The starting design was an antibody Fv against sugar fermentation stimulation protein B from Alphaproteobacteria. All structures, and all judgments of whether binding rose, fell or held, were computed rather than measured.

Target: MHCEDIKSELRKRYGSLASFSERVDLPRGLVSDTLRGRRSSRAEAAIAAALNLPIHKVFPKHYGFNDSSLKADNSPLQRRSHRLTAEAR

Starting design: VH: QVQLVQSGAEVKKPGASVKVSCKASGYTISKSGINWMRQAPGQGLEWMGWILAAFSVKTYADKFQGRVTFTLDTSISTAYMELSRLRSDDTAVYYCARDSEELPVDAIDKWGQGTLVTVSS VL: DVVMTQSPLSLPVTLGQPASISCRSSQSLLDDLGDYQLHWYLQKPGQSPQLLIYLASNRFWGVPDRFSGSGSGTDFTLKISRVEAEDVGVYYCMQAFQDPHTFGQGTKLEIK

The predicted pose of the binder on its target:
Amino acid sequence: MHCEDIKSELRKRYGSLASFSERVDLPRGLVSDTLRGRRSSRAEAAIAAALNLPIHKVFPKHYGFNDSSLKADNSPLQRRSHRLTAEAR
Amino acid sequence: QVQLVQSGAEVKKPGASVKVSCKASGYTISKSGINWMRQAPGQGLEWMGWILAAFSVKTYADKFQGRVTFTLDTSISTAYMELSRLRSDDTAVYYCARDSEELPVDAIDKWGQGTLVTVSS
Amino acid sequence: DVVMTQSPLSLPVTLGQPASISCRSSQSLLDDLGDYQLHWYLQKPGQSPQLLIYLASNRFWGVPDRFSGSGSGTDFTLKISRVEAEDVGVYYCMQAFQDPHTFGQGTKLEIK
């Protein structure tokens, strides 16, 4: 996905990248840096989980189609899952 | 203090499976990624893949896709690597290792002690 | 896959002398923030690997300042300004830019 599309979706769902970071227990700035191309598997996984998308679809530069794309367990996010269940299939 | 303690050495026949355990202490195992590597005798390190349980994300190196499975039991703070259809060239020391929580990047900052798996007829 | 090539593979060094280890990647490891996704590890005899340098040039916590990393593009170097007996082991570079993560072949440092 393009980084601006990722940012837009996260802001729509969580209000801000800072609020998202707080919910997934990530350091401030790590999500923003990751969206600018810094490698962080934990931030990449958290973002893919929040979008309910396979990680190789969100970050195709870093993950190949052979990577396991199990439906993300976003337990920290699923306690507020009404936004995630609104995603189209 | 952070520790990763692996299960003991194993001897297997070709065609069998092995499951190596990796017990974490001193941190919450589900919050950081667990990498699996192996090292054949006298050889270099080879990355096998990675799991992050908090988000149910797994990645397997293509070479191992279809033969390796990573799982994690958070209730006992233990990660597992299972390798099936073993061959003699799977003889190696297998390592679990965690991604740093303190660094702003994927860097492995703690390794288990290694588990020797010997595959011989 | 990104191929990581180390040289030399064997490095005998006199105590107190400098050492230099080269690592070359088959493609750029540069991310969009200007960081190189390359890390250096030391595996001492009979031990698991330990992190030395991350992002090509940053020393990990507790690593002596006689260790330094540098490089750009596809060419990276680990330097030890004065080799000590505790520095013996096998040094690996690793790229974390692309799946699968890959290691160099290793450079065995020995005291001669």
């Amino acid at each position: 996905m393009h980084c601006e599309d990722i940012k837009s979706e996260l802001r729509k769902r969580y209000g801000s990248l800072a609020s998202f970071s707080e919910r997934v227990d990530l350091p401030r700035g790590l999500v923003s840096d990751t969206l600018r191309g810094r490698r962080s598997s934990r931030a990449e996984a958290a973002i893919a989980a929040a979008l309910n998308l396979p990680i190789h679809k969100v970050f195709p530069k870093h993950y190949g189609f052979n990577d396991s794309s199990l439906k993300a367990d976003n337990s920290p996010l699923q306690r507020r899952s009404h936004r995630l269940t609104a995603e189209a299939r | 203090q952070v520790q990763l303690v692996q299960s003991g050495a194993e001897v297997k026949k070709p065609g069998a499976s092995v499951k190596v355990s990796c017990k974490a202490s001193g941190y919450t195992i589900s919050k950081s990624g667990i990498n699996w590597m192996r090292q054949a005798p006298g050889q270099g390190l080879e990355w096998m893949g990675w799991i992050l349980a908090a988000f149910s994300v797994k990645t397997y190196a293509d070479k191992f896709q279809g033969r390796v499975t990573f799982t994690l039991d958070t209730s006992i703070s233990t990660a597992y690597m299972e390798l099936s259809r073993l061959r003699s060239d799977d003889t190696a020391v297998y390592y679990c290792a965690r991604d740093s929580e303190e660094l702003p990047v994927d860097a492995i900052d703690k390794w288990g002690q290694g588990t020797l798996v010997t595959v011989s007829s | 896959d990104v191929v990581m090539t180390q040289s030399p593979l064997s490095l005998p060094v006199t105590l107190g002398q400098p050492a230099s280890i080269s690592c070359r990647s088959s493609q750029s490891l540069l991310d969009d923030l200007g960081d190189y996704q390359l890390h250096w590890y030391l595996q001492k005899p009979g031990q698991s690997p330990q992190l030395l340098i991350y992002l090509a040039s940053n020393r990990f916590w507790g690593v002596p300042d006689r260790f330094s990393g540098s490089g750009s593009g596809t060419d990276f170097t680990l330097k030890i300004s004065r080799v000590e007996a505790e520095d013996v082991g096998v040094y690996y570079c690793m790229q974390a830019f692309q799946d699968p993560h890959t290691f160099g072949q290793g450079t065995k440092l020995e005291i001669k």

Numbering is sequential along each chain, and residues without a chain label belong to the target. CDR-H2 lay against Val24, Ala45, Ala46 and Ile55, while CDR-H3 met Ser40 and Ser41. The light chain covered Arg36 to Arg39 and reached His62 and Tyr63.

## Step 1

Heavy-chain K31H replaced a lysine salt-bridged to Asp25, and light-chain D32H an aspartate grazing Arg36. The predicted verdict was an impaired binder. No reliable pose emerged, though loss of the salt bridge may have contributed.

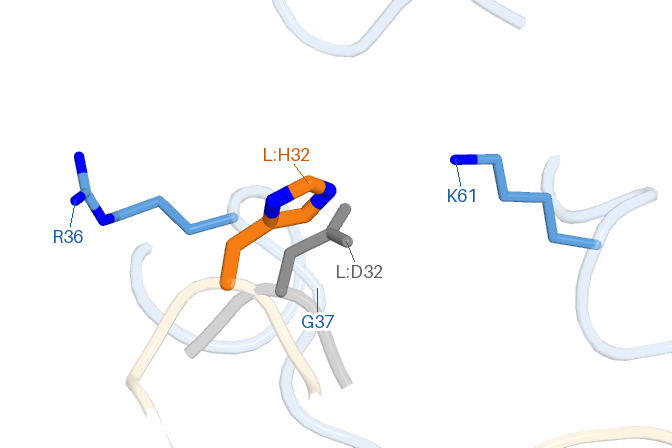
Light-chain D32H near Arg36, Gly37 and Lys61, with the old side chain gray, the new orange and target residues blue. Throughout, dashed lines are the polar contacts of just the one model drawn; the discussion ignores those that don't recur across predictions.

## Step 2

Light-chain Q37W and Q98N altered glutamines that respectively rested on Arg39 and brushed Arg39, Lys61 and His62. Predicted affinity stood level with that of the current lead. Both replacements kept those contacts, apparently adding little, while CDR-H2 lost contacts with Asp73.

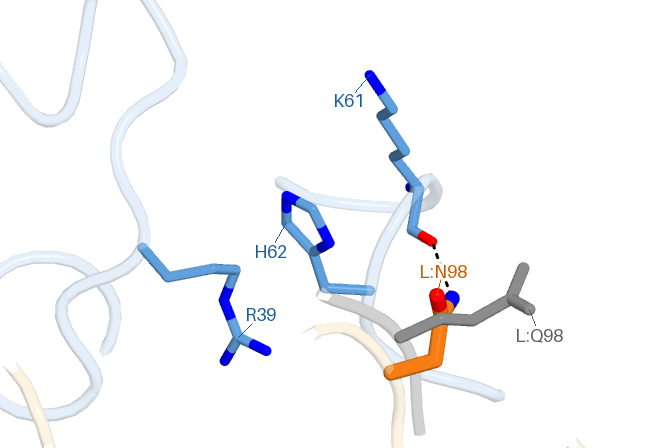
Light-chain Q98N beside Arg39, Lys61 and His62.

## Step 3

Heavy-chain D106H replaced an aspartate hydrogen-bonded to Ser41, while light-chain D31Y and D32N changed residues against Gly37 and near Arg36. The variant was predicted to engage the target far less strongly than the current lead. It could not be placed confidently. Disrupted bonding to Ser41 was a plausible cause, but was not tested alone.

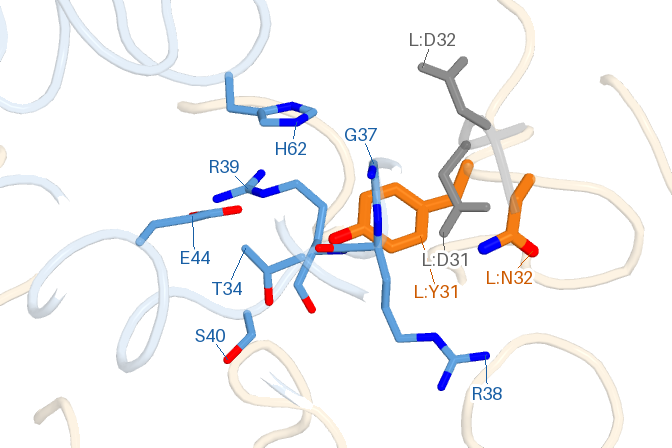
Light-chain D31Y and D32N laid onto the earlier pose, near Gly37, Arg38 and Arg39.

## Step 4

Heavy-chain L52F and E101W changed a leucine packed against Arg42 and a glutamate barely reaching it. Their introduction left computed binding essentially unchanged. Both rings contacted Arg42, and the tryptophan added Asp25 packing and a backbone hydrogen bond to Arg42. Lost Asp73 contacts may have offset these gains.

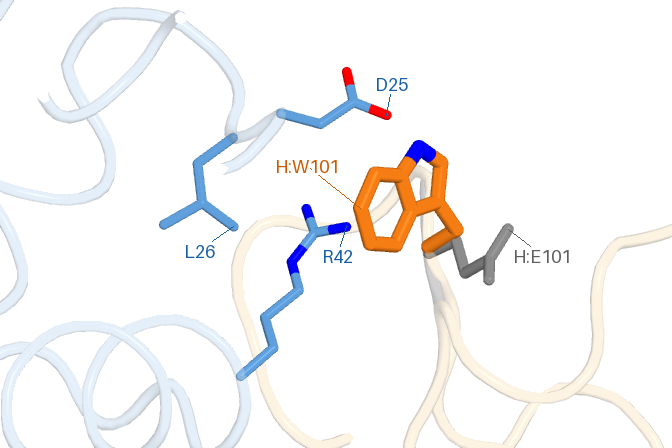
Heavy-chain E101W with Asp25, Leu26 and Arg42.

## Step 5

Heavy-chain L103D replaced a leucine skimming Arg42, and light-chain D31W the aspartate against Gly37. Next to the current lead, the variant was predicted to bind worse. Its pose was uncertain. As in step 3, an aromatic ring may have suited this arginine-rich stretch less well than aspartate.

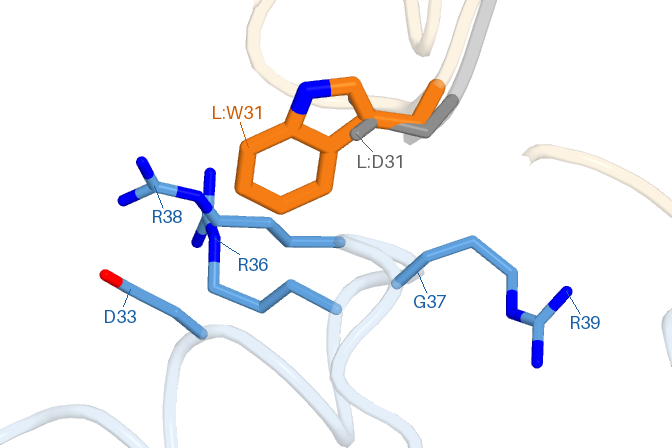
Light-chain D31W near Arg36, Gly37 and Arg38.

## Step 6

Heavy-chain F55K and V57Y changed the residues covering Val24, Ala45, Ala46 and Ile55. Binding was expected to decrease relative to the current lead. No dependable structure resulted, but a charge and a bulky polar ring probably fitted this nonpolar patch poorly.

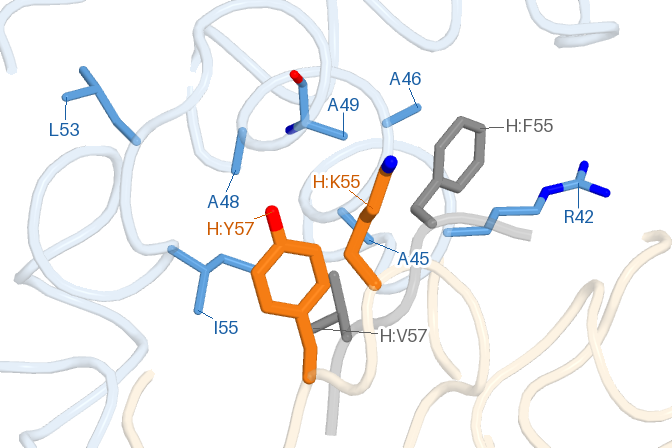
Heavy-chain F55K and V57Y with Ala45, Ala46 and Ile55.

## Step 7

Heavy-chain V57I and V105Y replaced one valine on Ala45 and Ile55 and another grazing Arg39. Light-chain D99N changed an aspartate contacting His62 and Tyr63. The prediction was an equivalent binder. In a shifted pose, isoleucine kept only Ala45, tyrosine met Arg38 and asparagine retained both partners, suggesting that gains and losses balanced.

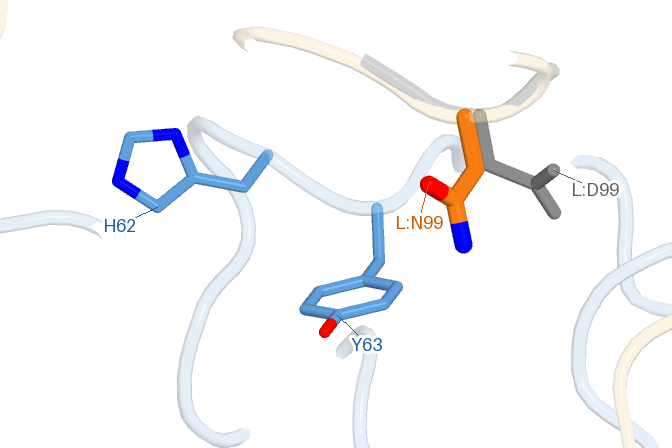
Light-chain D99N with His62 and Tyr63, the old binder laid onto the new pose.

## Step 8

Light-chain D32R and D35G removed an aspartate near Arg36 and another salt-bridged to Arg38. Modelled affinity matched that of the current lead. The new arginine hydrogen-bonded to the backbones of Leu35 and Arg36. Light-chain Asp31 took over the Arg38 salt bridge, probably compensating for its loss.

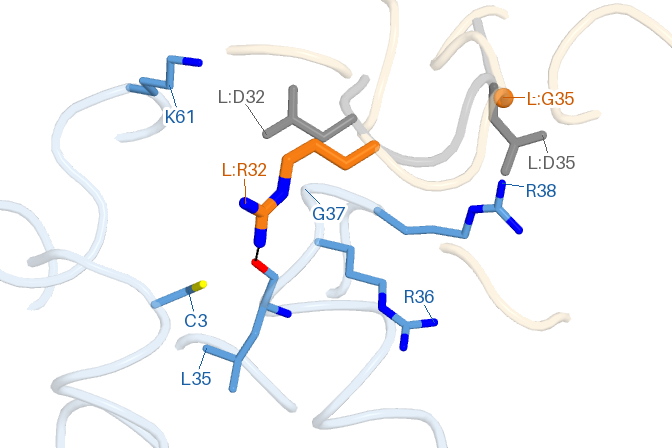
Light-chain D32R and D35G with Leu35, Arg36 and Arg38.

## Step 9

Heavy-chain A54K replaced an alanine grazing Asp73 and Pro76, while light-chain Q37L and Q98L changed the glutamines on Arg39 and near His62. In the model, the variant engaged the target as strongly as the current lead. The pose moved, lysine bonded to the Val24 backbone, and the leucines lay against Arg39 and His62. Lost Leu70 and Asp73 contacts may have cancelled any benefit.

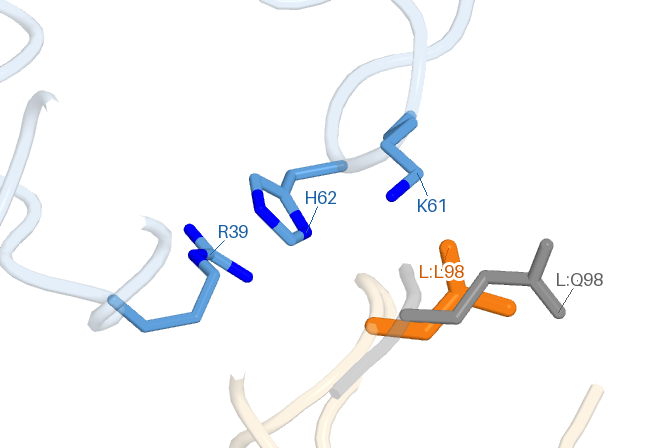
Light-chain Q98L with Arg39, Lys61 and His62.

## Step 10

Heavy-chain A54K, again replacing the alanine near Asp73, was paired with light-chain F97L, where phenylalanine made backbone hydrogen bonds to Arg39 and His62. Introducing the pair improved predicted binding, and the variant replaced the starting design as the current lead.

Lysine reached the Val24 backbone, a bond that alanine's side chain cannot form, while leucine kept only the Arg39 bond. The lysine may have helped, but the same bond had brought no net gain in step 9, so neither substitution could be credited alone.

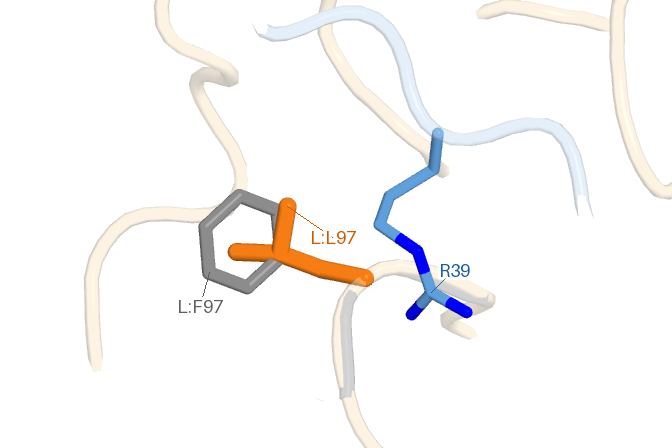
Light-chain F97L with Arg39, the old binder laid onto the new pose.

## Step 11

Heavy-chain F55V shrank the residue covering Val24, Ala45, Ala46 and Ala49, and heavy-chain K58N replaced a lysine contacting Ser68 and Leu77. Compared with the current lead, modelled binding was worse. Valine kept the alanines but missed Val24, and asparagine made only glancing contacts. The shifted pose also lost the heavy-chain Lys54 bond, suggesting that the longer side chains had helped seat CDR-H2.

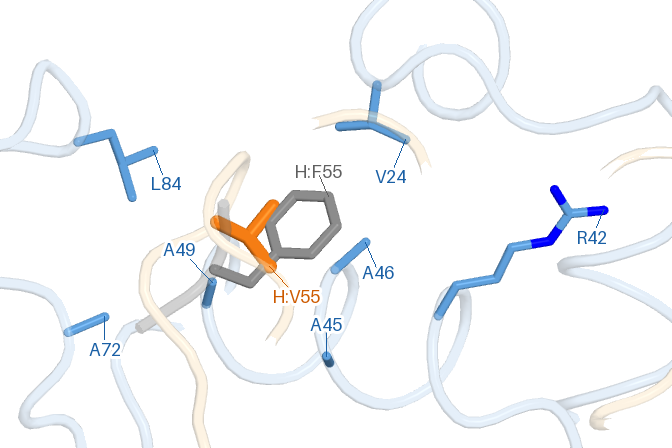
Heavy-chain F55V with Val24, Ala45, Ala46 and Ala49.

## Step 12

Heavy-chain K54A and light-chain L97F reverted the residues bonded to Val24 and Arg39, while light-chain L30V changed one without steady target contact. Binding was expected to fall below that of the current lead. The Val24 bond vanished, although light-chain bonds to Arg39 and His62 returned. This supported the value of the step 10 pair, though the third substitution may also have mattered.

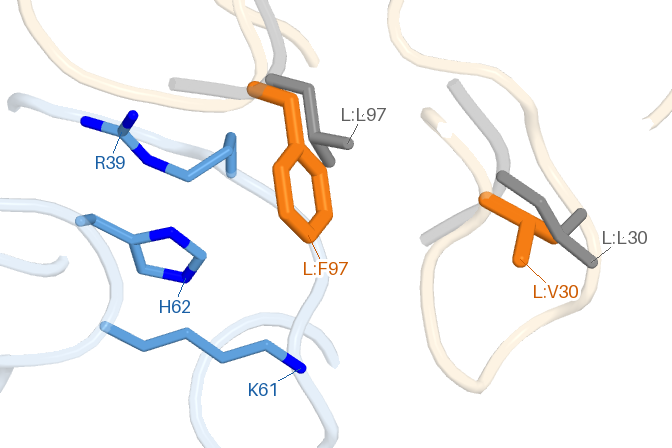
Light-chain L97F and L30V with Arg39, Lys61 and His62.

## Step 13

Heavy-chain I51L changed a residue with no lasting target contact, and light-chain A96L one that brushed Arg39. The computed verdict was a weaker binder. The pose shifted, the light-chain leucine made a backbone bond to Arg39, and heavy-chain Gln65 left Asn66. The contacts did not explain the decline.

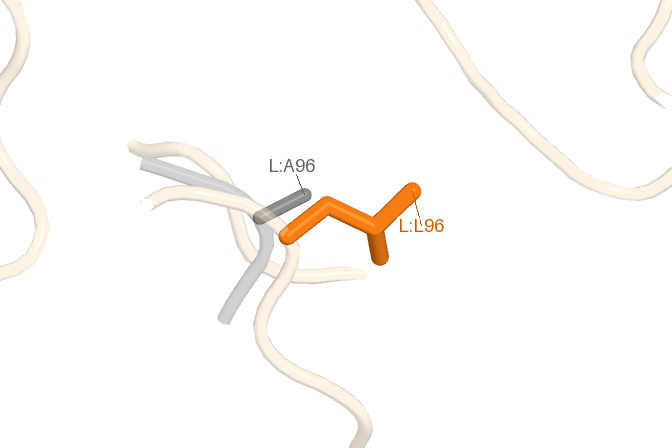
Light-chain A96L, with no target residue close enough to draw.

## Step 14

Heavy-chain L52I changed the leucine on Arg42, and heavy-chain P104D a proline skimming Leu30, Arg38 and Arg39. Light-chain D99Y replaced an aspartate by now only grazing Arg39, His62 and Tyr63. Predicted affinity rose above that of the current lead, and all three were carried forward.

Isoleucine touched Ser41 and Arg42, while the new aspartate lay against Leu30 and salt-bridged Arg38. Tyrosine hydrogen-bonded to Ser41 and Tyr63 and packed against Tyr63 and Phe65. Charge pairing and aromatic packing probably tightened two loosely engaged sites, although their contributions were not separated.

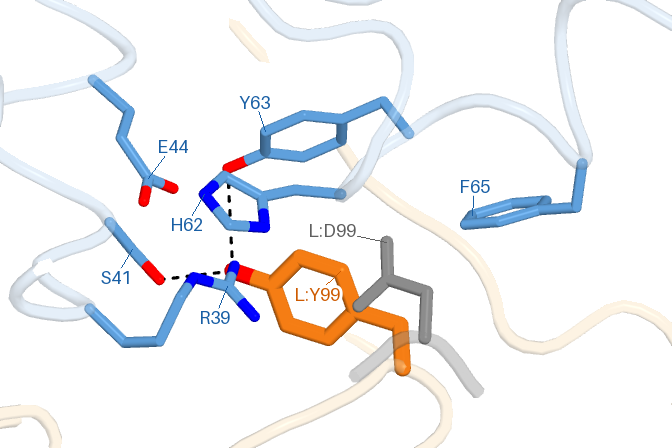
Light-chain D99Y with Ser41, Tyr63 and Phe65.

## Step 15

Heavy-chain L103P and light-chain Q37L changed residues lightly touching Arg42 and Arg39, respectively, and light-chain L97H one with a backbone bond to Arg39. The variant was computed to engage the target about as strongly as the current lead, and was not retained. Proline made no steady contact, leucine met Arg39 and histidine kept the bond. As the pose moved, a salt bridge from heavy-chain Glu101 to Arg42 replaced that from heavy-chain Asp104 to Arg38, perhaps an even trade.

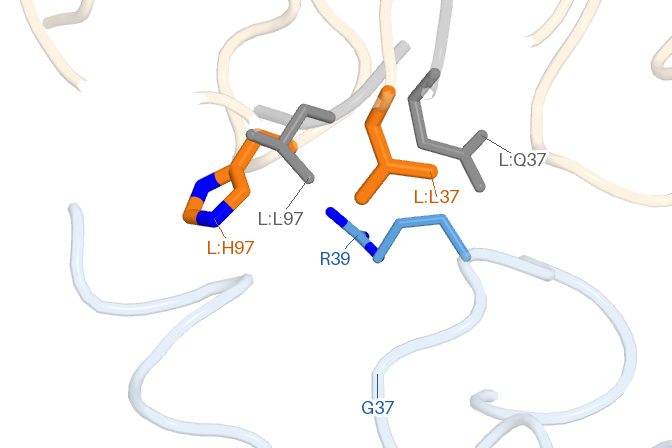
Light-chain L97H and Q37L with Gly37 and Arg39.

## Step 16

Light-chain L33I changed a leucine against Asp33, Arg36 and Arg38, and light-chain Y99Q the tyrosine contacting Ser41, Tyr63 and Phe65. With both introduced, predicted binding improved, and the variant became the current lead.

Isoleucine kept the two arginines. In a shifted pose, glutamine preserved the Ser41 bond and the packing on both rings, and added backbone-to-backbone bonds with His62 and Gly64. Its slimmer side chain may have let the backbones approach, though its effect was not isolated.

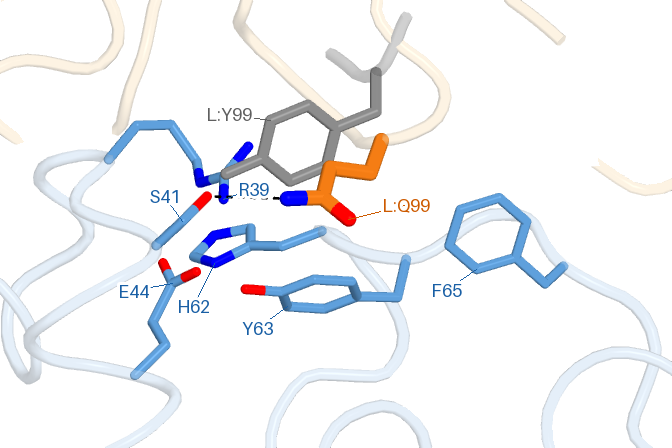
Light-chain Y99Q with Ser41, His62, Tyr63 and Phe65.

## The resulting design

The best design came from step 16 and was predicted to bind far better than the start, with a confidently modelled interface. It carried heavy-chain L52I, A54K and P104D and light-chain L33I, F97L and D99Q.

Final design: VH: QVQLVQSGAEVKKPGASVKVSCKASGYTISKSGINWMRQAPGQGLEWMGWIIAKFSVKTYADKFQGRVTFTLDTSISTAYMELSRLRSDDTAVYYCARDSEELDVDAIDKWGQGTLVTVSS VL: DVVMTQSPLSLPVTLGQPASISCRSSQSLLDDIGDYQLHWYLQKPGQSPQLLIYLASNRFWGVPDRFSGSGSGTDFTLKISRVEAEDVGVYYCMQALQQPHTFGQGTKLEIK

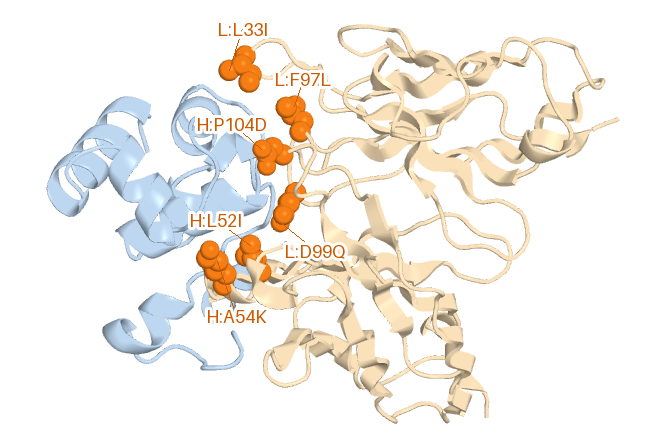
The final complex, with the target pale blue, the binder pale orange and side chains differing from the start as orange spheres.

The predictions favored nonpolar cover of the patch around Ala45 by heavy-chain Trp50, Phe55 and Val57. They also favored complementary charges, with heavy-chain Lys31 and Lys54 facing Asp25, and heavy-chain Asp104 and Asp106 finally pairing with Arg42 and Arg39. Ser41 was suited by hydrogen-bonding partners, namely heavy-chain Asp106 and a neutral polar residue at light-chain position 99, preferably glutamine, long enough to reach Phe65. Light-chain positions 96 and 97 held Arg39 through backbone bonds, with alanine and leucine in the best design.

The changes to avoid, all inferred from combined substitutions, were replacing heavy-chain Lys31 or Asp106 with histidine, making heavy-chain Phe55 small or charged, and placing a large aromatic residue at light-chain position 31.